Designing a minibinder against CopC

The target is the copper resistance protein CopC from Alphaproteobacteria, or possibly one domain of it. The site is a face of strands and nearby loops, where hydrophobic side chains lie among lysines and arginines. Every structure and binding outcome here is predicted by computation, and none is measured.

Target sequence: MNGLTSMNRLAFARYLTIALLTGVTTLYLAAAAMAHSPLSKSMPADGETVSSTPAELQLQFRGEAKLVKLSLSQDGTDIPLGDSHLMQIATQHVVALPALSAGSFEVRWRALSADGHVIKGNFDFTVGE

Starting binder, 63 residues: QSYEENLRKLKRILEKYPGAMEIYEIFKEMMRKKGMTDTGSPEFIAKAYKFMADLFLEPSEQQ

The two are predicted to dock like this:
Amino acid sequence: MNGLTSMNRLAFARYLTIALLTGVTTLYLAAAAMAHSPLSKSMPADGETVSSTPAELQLQFRGEAKLVKLSLSQDGTDIPLGDSHLMQIATQHVVALPALSAGSFEVRWRALSADGHVIKGNFDFTVGE
Amino acid sequence: QSYEENLRKLKRILEKYPGAMEIYEIFKEMMRKKGMTDTGSPEFIAKAYKFMADLFLEPSEQQ
Repeated sequence: MNGLTSMNRLAFARYLTIALLTGVTTLYLAAAAMAHSPLSKSMPADGETVSSTPAELQLQFRGEAKLVKLSLSQDGTDIPLGDSHLMQIATQHVVALPALSAGSFEVRWRALSADGHVIKGNFDFTVGE
Repeated sequence: QSYEENLRKLKRILEKYPGAMEIYEIFKEMMRKKGMTDTGSPEFIAKAYKFMADLFLEPSEQQ
């Protein structure tokens, strides 16, 4: 705490400036990554545990998208959904579900955005007892 | 060989999946806007197969 008192004040100010800039840059990069996600939300939400069987999936995209493929699996076993919900262009897609048992589920989706890009992703949910 | 295989695979997607012809028409219009109008060329067929496979096929179904 001695010998370098004036240097410590300047070094401390520079470290605070660098730390602030680093923190702001990190926050900006995280926000930019979130802004590039094509699926803005889902119901059930990704990682959600629900206490009752959902009657439907809801997929909300950031813009209009044509849903081309949607699959649901439980513990690696595909659950048929039919195709009546496919090829619709919308920002929100609502897909009726069959009766589901308790367990873990994965939803995988593929869509064509209004500007012609292939977008795809997945989310998971769990149905409790 | 590569052309004929890509063309065969593309035709299989178009025949198997509902809505695939509509998507292929959209792809052709996208390519036309970029100046690629020869839909019979090996380059076009390869790009079309890749685009359609990425939408319709599982990774295990692709080469």

At the start, Glu22, Ile23, Ile26 and Met30 in the binder's second helix contact the target's Lys66, Met87, Leu112 and Gly116. Binder residues Phe51 and Asp54 through Glu58, in the third helix and the following loop, meet the target's Val68, Lys69, Arg108, Arg110, Leu112 and Val118. All edits are to the binder. Each design is built on and compared with the current lead, initially the starting binder.

I23F is predicted to bind far worse. Ile23 rests against the target's Met87, and with phenylalanine there the binder cannot be reliably placed on the target. A rigid ring may be too bulky for this spot.

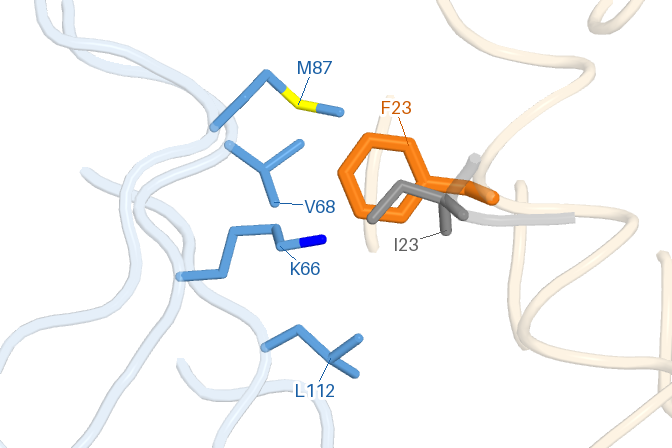
I23F near the target's Lys66, Val68, Met87 and Leu112, with the old side chain gray, the new one orange and target residues blue. The close-ups each come from a single predicted structure, whose polar contacts are dashed; the description keeps to bonds found in a majority of the models.

E15K/F56Y outperforms the current lead in silico and replaces it. Position 15, in the first helix, has no lasting target contact with either charge. Tyr56 keeps the phenylalanine's packing against the target's Val68 and backbone hydrogen bond to Lys69, while binder Glu58 loses its salt bridge to that lysine. The contacts do not explain the gain, and neither edit can be credited alone.

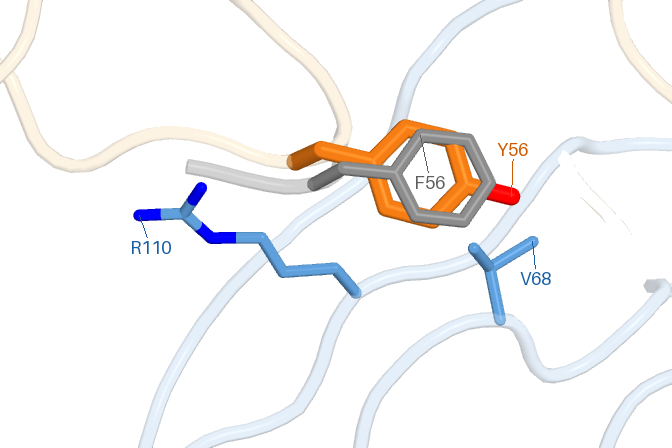
F56Y with the target's Val68 and Arg110.

E29A gives a predicted gain and is carried forward. Neither residue at this second-helix position holds a contact with the target. Alanine favors helices, so the benefit may lie in the binder's own fold.

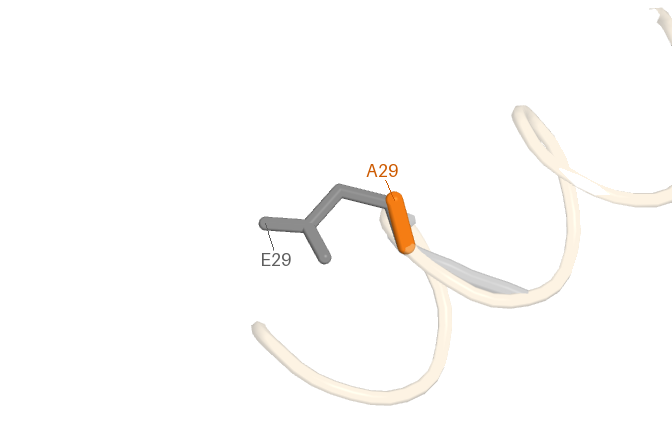
E29A, with no target residue close enough to be drawn.

E22Y is expected to reduce affinity. Glu22 forms a salt bridge with the target's Lys66 and leans on Met87, whereas tyrosine only grazes them. Binder Leu55 also loses contact with the target's Ala111. In this setting, the ring seems to offer little in return for the lost charge pair.

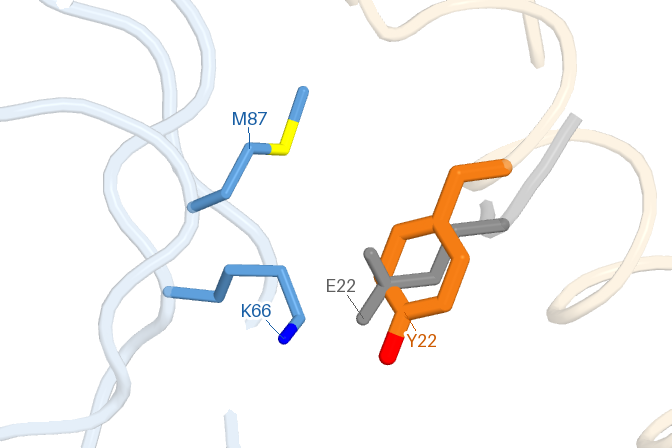
E22Y with the target's Lys66 and Met87.

D54F/L55Y/Y56L/E58D brings a large predicted loss. In the current lead, Asp54 pairs with the target's Lys120, Leu55 and Tyr56 cover Val68, and Glu58 pairs with Arg108 and Arg110. The edited binder has no dependable docking position. Removing a charge while reshaping the hydrophobic contacts may be too much, though no single cause can be picked out.

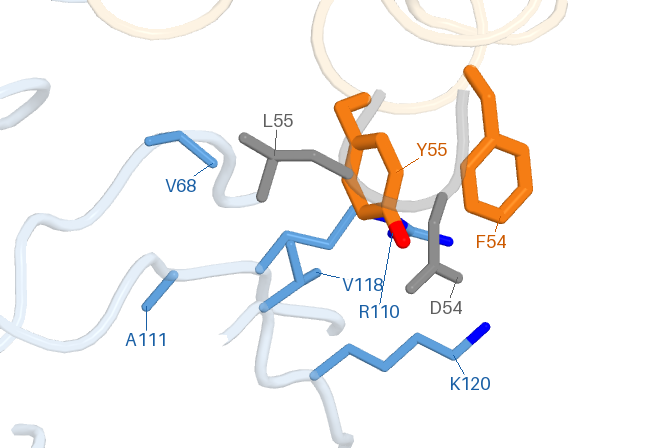
L55Y and D54F with the target's Val68, Arg110, Ala111, Val118 and Lys120.

With L55P, the binder is predicted to bind much worse. Leu55 sits against the target's Val68, Ala111 and Val118, and its backbone hydrogen-bonds to Arg110. Proline yields no trustworthy complex, plausibly because it both removes that packing and distorts the end of the third helix.

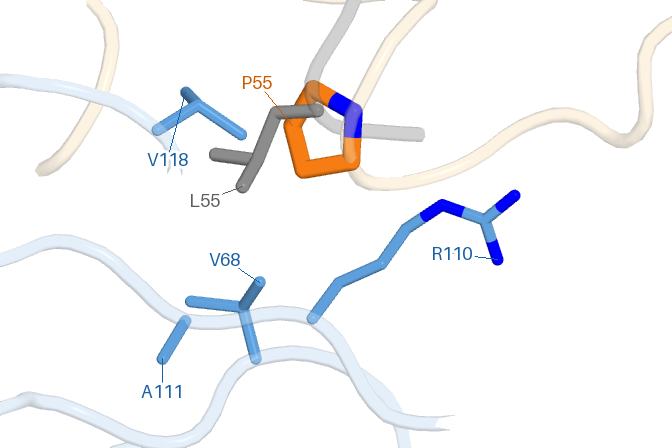
L55P with the target's Val68, Arg110, Ala111 and Val118.

L57M/E58D leaves predicted binding about the same and is not kept. Loop position 57 bonds to the target's Arg110 through its backbone, which methionine does just as leucine does. Asp58, although shorter than glutamate, keeps the salt bridges to Arg108 and Arg110.

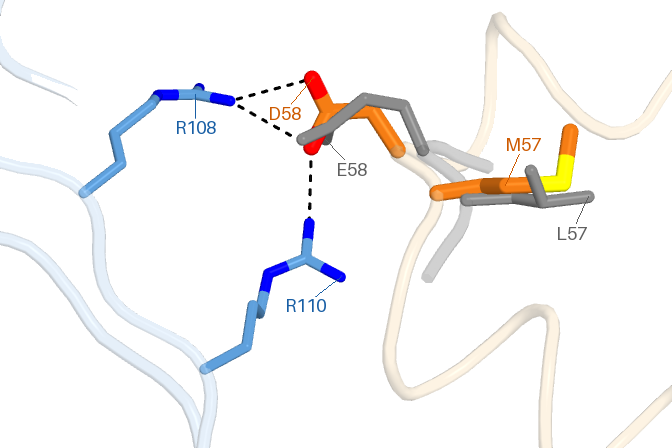
E58D and L57M with the target's Arg108 and Arg110.

Y17E/I23M/A53S is expected to enhance affinity and becomes the current lead. In the loop before the second helix, Tyr17 only brushes the target's Lys69, while Glu17 forms a salt bridge with it. Met23 extends the isoleucine's contact with Met87 to the target's Lys66, Val68 and Leu112. Ser53 comes just within reach of Arg110, and binder Leu55 loses its contacts with Arg110 and Ala111. The new charge pair and the flexible methionine's wider reach are both plausible contributors.

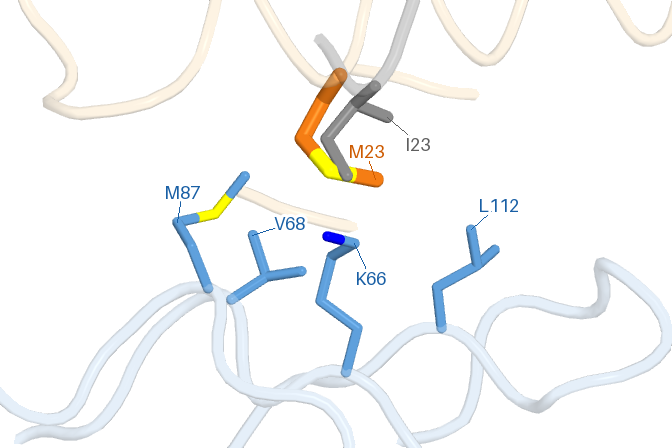
I23M with the target's Lys66, Val68, Met87 and Leu112.

E17R/I26V underperforms in silico. Arg17 replaces the salt bridge to the target's Lys69 with a like charge close by, although binder Glu58 now pairs with that lysine. Position 26 only skims the target's Lys66 and Leu112 as either isoleucine or valine, so the charge reversal is the likelier cause.

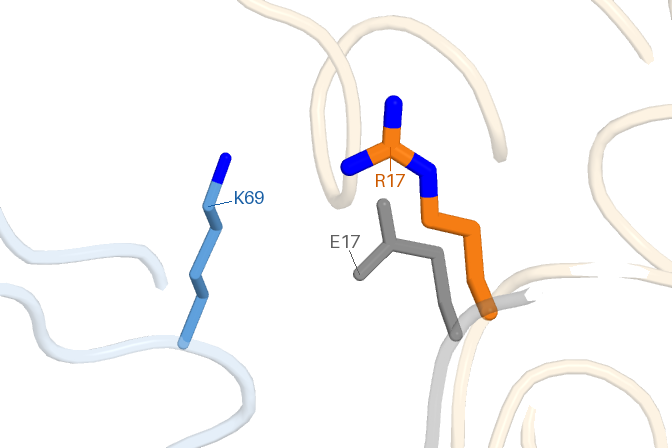
E17R with the target's Lys69.

For E22N/Y56L/L57M/E58H, the predicted loss is large. The edits remove the acids that pair with the target's Lys66, Arg108 and Arg110, along with the ring on Val68, and no reliable binding mode emerges. Met57 was tolerated earlier, which casts suspicion on the other edits.

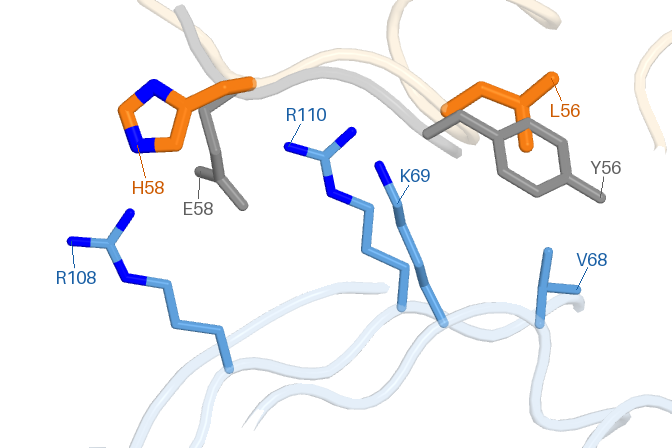
Y56L and E58H with the target's Val68, Lys69, Arg108 and Arg110.

E22P/D54N/L55I/E58K is predicted to bind far worse. Pro22 still touches the target's Met87 but cannot pair with Lys66, and Lys58 gives up the salt bridges to Arg108 and Arg110. Asn54 keeps the backbone bond to Arg110 and adds a hydrogen bond to Lys120, while Ile55 shifts from Val68 toward Arg110. Binder Met23, Met30 and Phe51 also lose some packing. Stripping acids from a binder that faces so much positive charge is probably part of the cost.

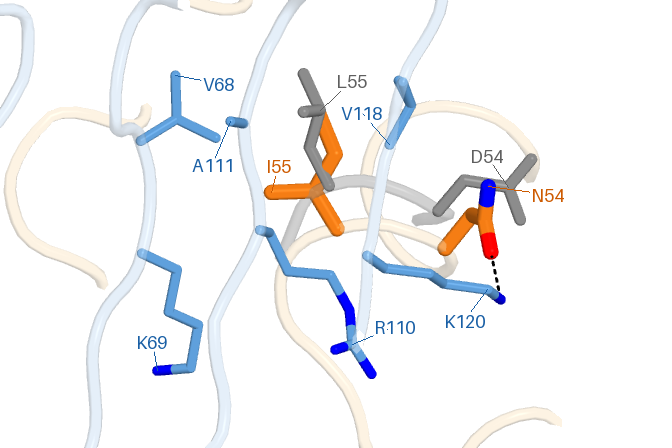
L55I and D54N with the target's Val68, Lys69, Arg110, Ala111, Val118 and Lys120.

E17R/M23L/L55F/L57Y is expected to reduce affinity sharply. Arginine again replaces the partner of the target's Lys69, both Met23 and Leu55 change shape where they meet Val68, and a ring is added at the position whose backbone bonds to Arg110. The binder's placement becomes uncertain, so these effects cannot be separated.

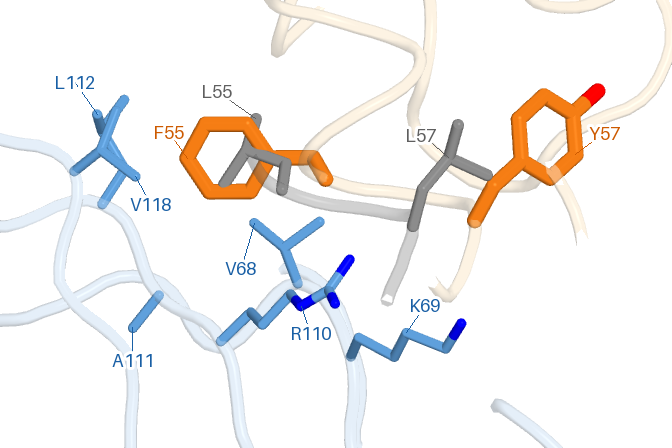
L55F and L57Y with the target's Val68, Lys69, Arg110, Ala111, Leu112 and Val118.

G19E/I26Y/F51L underperforms by a wide margin in silico. Glu19 makes fuller contact with the target's Met87 than glycine does, but brings a negative charge near Asp83. Leu51 keeps the phenylalanine's contact with Val118 and loses Leu112. Tyr26 settles against the target's Lys66, Ile89 and Leu112, binder Met30 reaches Leu112, and Leu55 regains its bond to Arg110. Repulsion and the missing Phe51 ring may outweigh these added contacts.

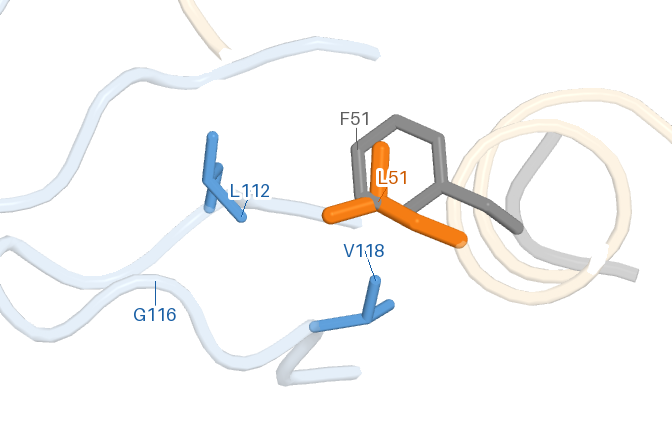
F51L with the target's Leu112, Gly116 and Val118.

M23K produces a large predicted loss. Met23 nestles among the target's Lys66, Val68, Met87 and Leu112, and the lysine variant finds no convincing position. The side chains are similar in length, so the likely problem is a positive charge in a hydrophobic patch beside Lys66.

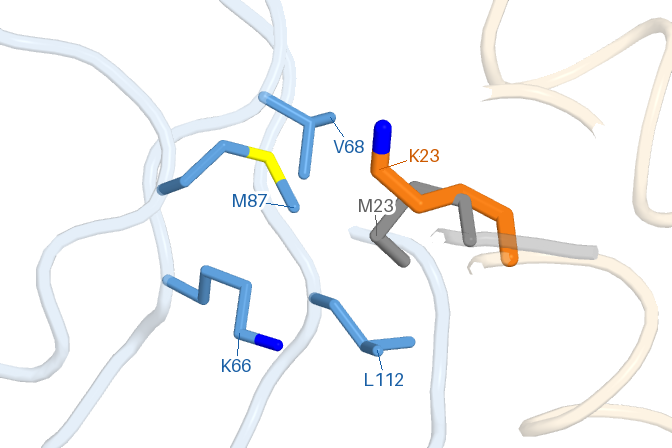
M23K with the target's Lys66, Val68, Met87 and Leu112.

M36L makes no appreciable difference to predicted binding and is not kept. This loop position has no persistent target contact before or after the conservative swap.

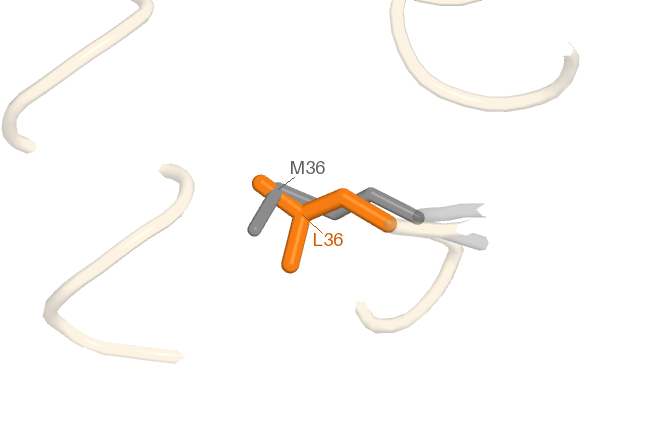
M36L, with no target residue near enough to be shown.

E22Y, now made on a lead that carries Y17E/I23M/A53S, performs about the same in silico and is not kept. This time tyrosine replaces the salt bridge with a hydrogen bond to the target's Lys66 and lies against both Lys66 and Met87. Those contacts may compensate for the lost charge, suggesting that the edit's effect depends on the surrounding binder residues.

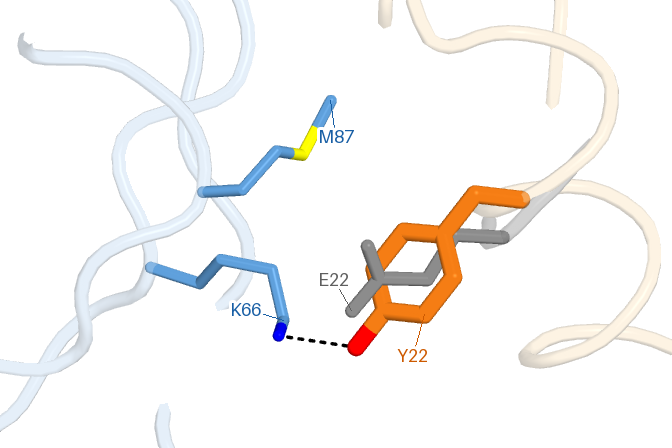
E22Y with the target's Lys66 and Met87.

K11E/R12E/P18Y/Y56F is predicted to bind better and becomes the current lead. Pro18 scarcely reaches the target's Asp83, while Tyr18 lies against both Asp83 and Leu86. Phe56 keeps the tyrosine's contacts with Val68 and Lys69. Glu11 and Glu12, in the first helix, make no lasting target contact but leave the binder more negative. Either the added loop contact or better charge complementarity could account for the gain.

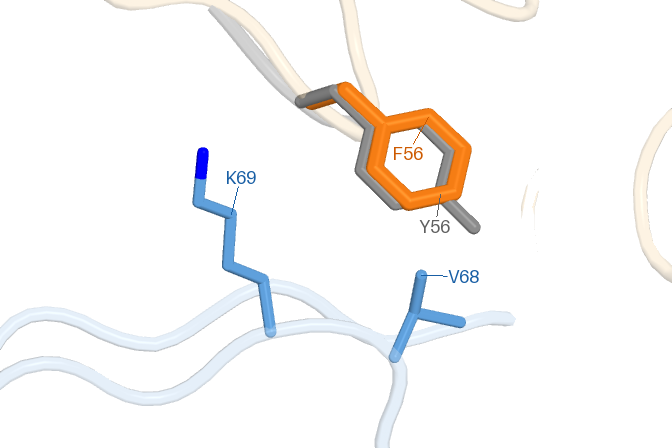
Y56F with the target's Val68 and Lys69.

E22S/L55R is expected to reduce affinity greatly. Serine cannot form the salt bridge to the target's Lys66, and arginine puts a positive charge where Leu55 covers Val68 and Val118, close to Arg110. No credible complex is obtained, and either edit could contribute.

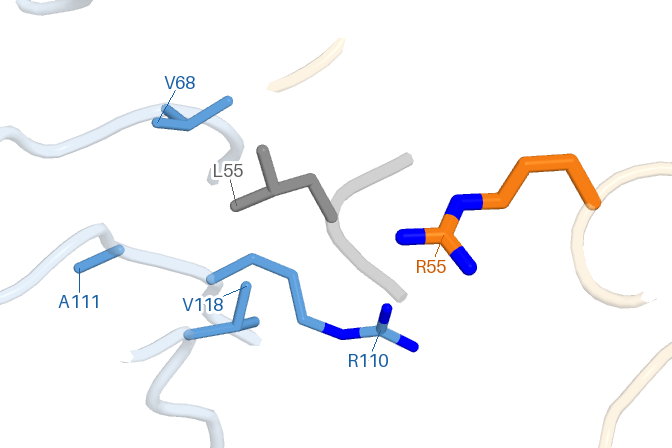
L55R laid onto the earlier design's pose, with the target's Val68, Arg110, Ala111 and Val118.

F56V/P59R results in a large predicted loss. Valine removes the ring that rests on the target's Val68, and arginine replaces a loop proline at the fringe of the target's Arg110. The binding position is left unresolved. Lost packing and charge repulsion are both reasonable explanations.

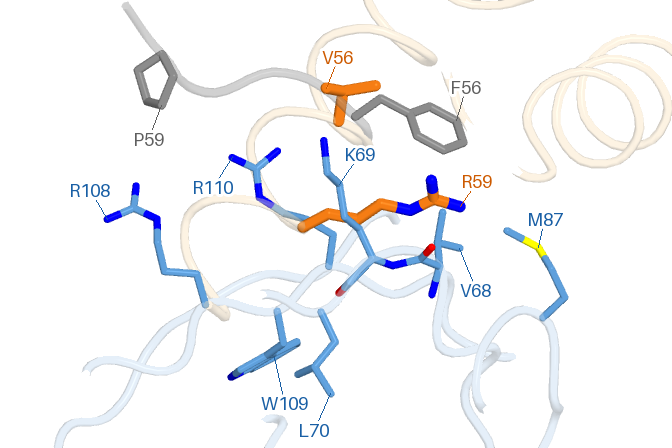
F56V and P59R laid onto the earlier design's pose, with target residues including Val68, Lys69, Arg108 and Arg110.

The best design overall carries K11E/R12E/E15K/Y17E/P18Y/I23M/E29A/A53S, with position 56 back at phenylalanine. It is predicted to bind far better than the starting binder, and its interface is modelled with confidence.

Final binder: QSYEENLRKLEEILKKEYGAMEMYEIFKAMMRKKGMTDTGSPEFIAKAYKFMSDLFLEPSEQQ

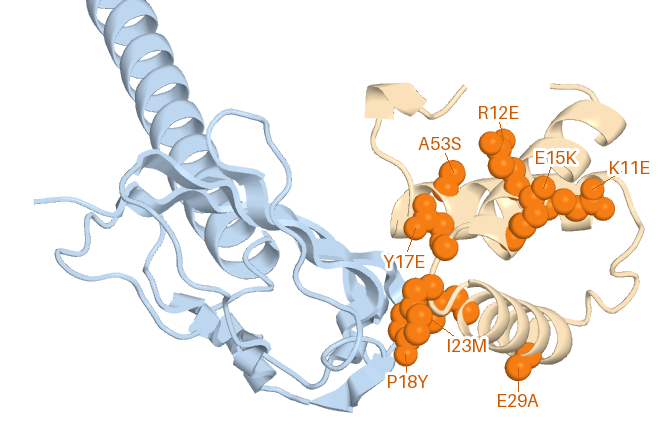
The whole final complex, with the target pale blue, the binder pale orange and side chains that differ from the start as orange spheres.

The predictions favor a binder that covers the target's Val68, Met87, Leu112 and Val118 with well-fitted hydrophobic side chains: flexible methionine at binder position 23, phenylalanine at 51, leucine at 55, and phenylalanine or tyrosine at 56. At the edges, Met30 meets the target's Gly116 and Tyr18 meets Asp83 and Leu86. The binder's backbone at 54, 56 and 57 supplies hydrogen bonds to the target's Arg110 and Lys69.

Around this core, the predictions favor acids facing the target's basic residues: Glu17 for Lys69, Glu22 for Lys66, and glutamate or aspartate at 58 for Arg108 and Arg110. Tyrosine at 22 at best matches glutamate. The clearest things to avoid are phenylalanine or lysine at 23 and proline at 55. On the weaker evidence of combined edits, the predictions also disfavor other replacements of Leu55, smaller side chains at 51 or 56, an acid at 19 near the target's Asp83, and positive charges at 17, 58 or 59.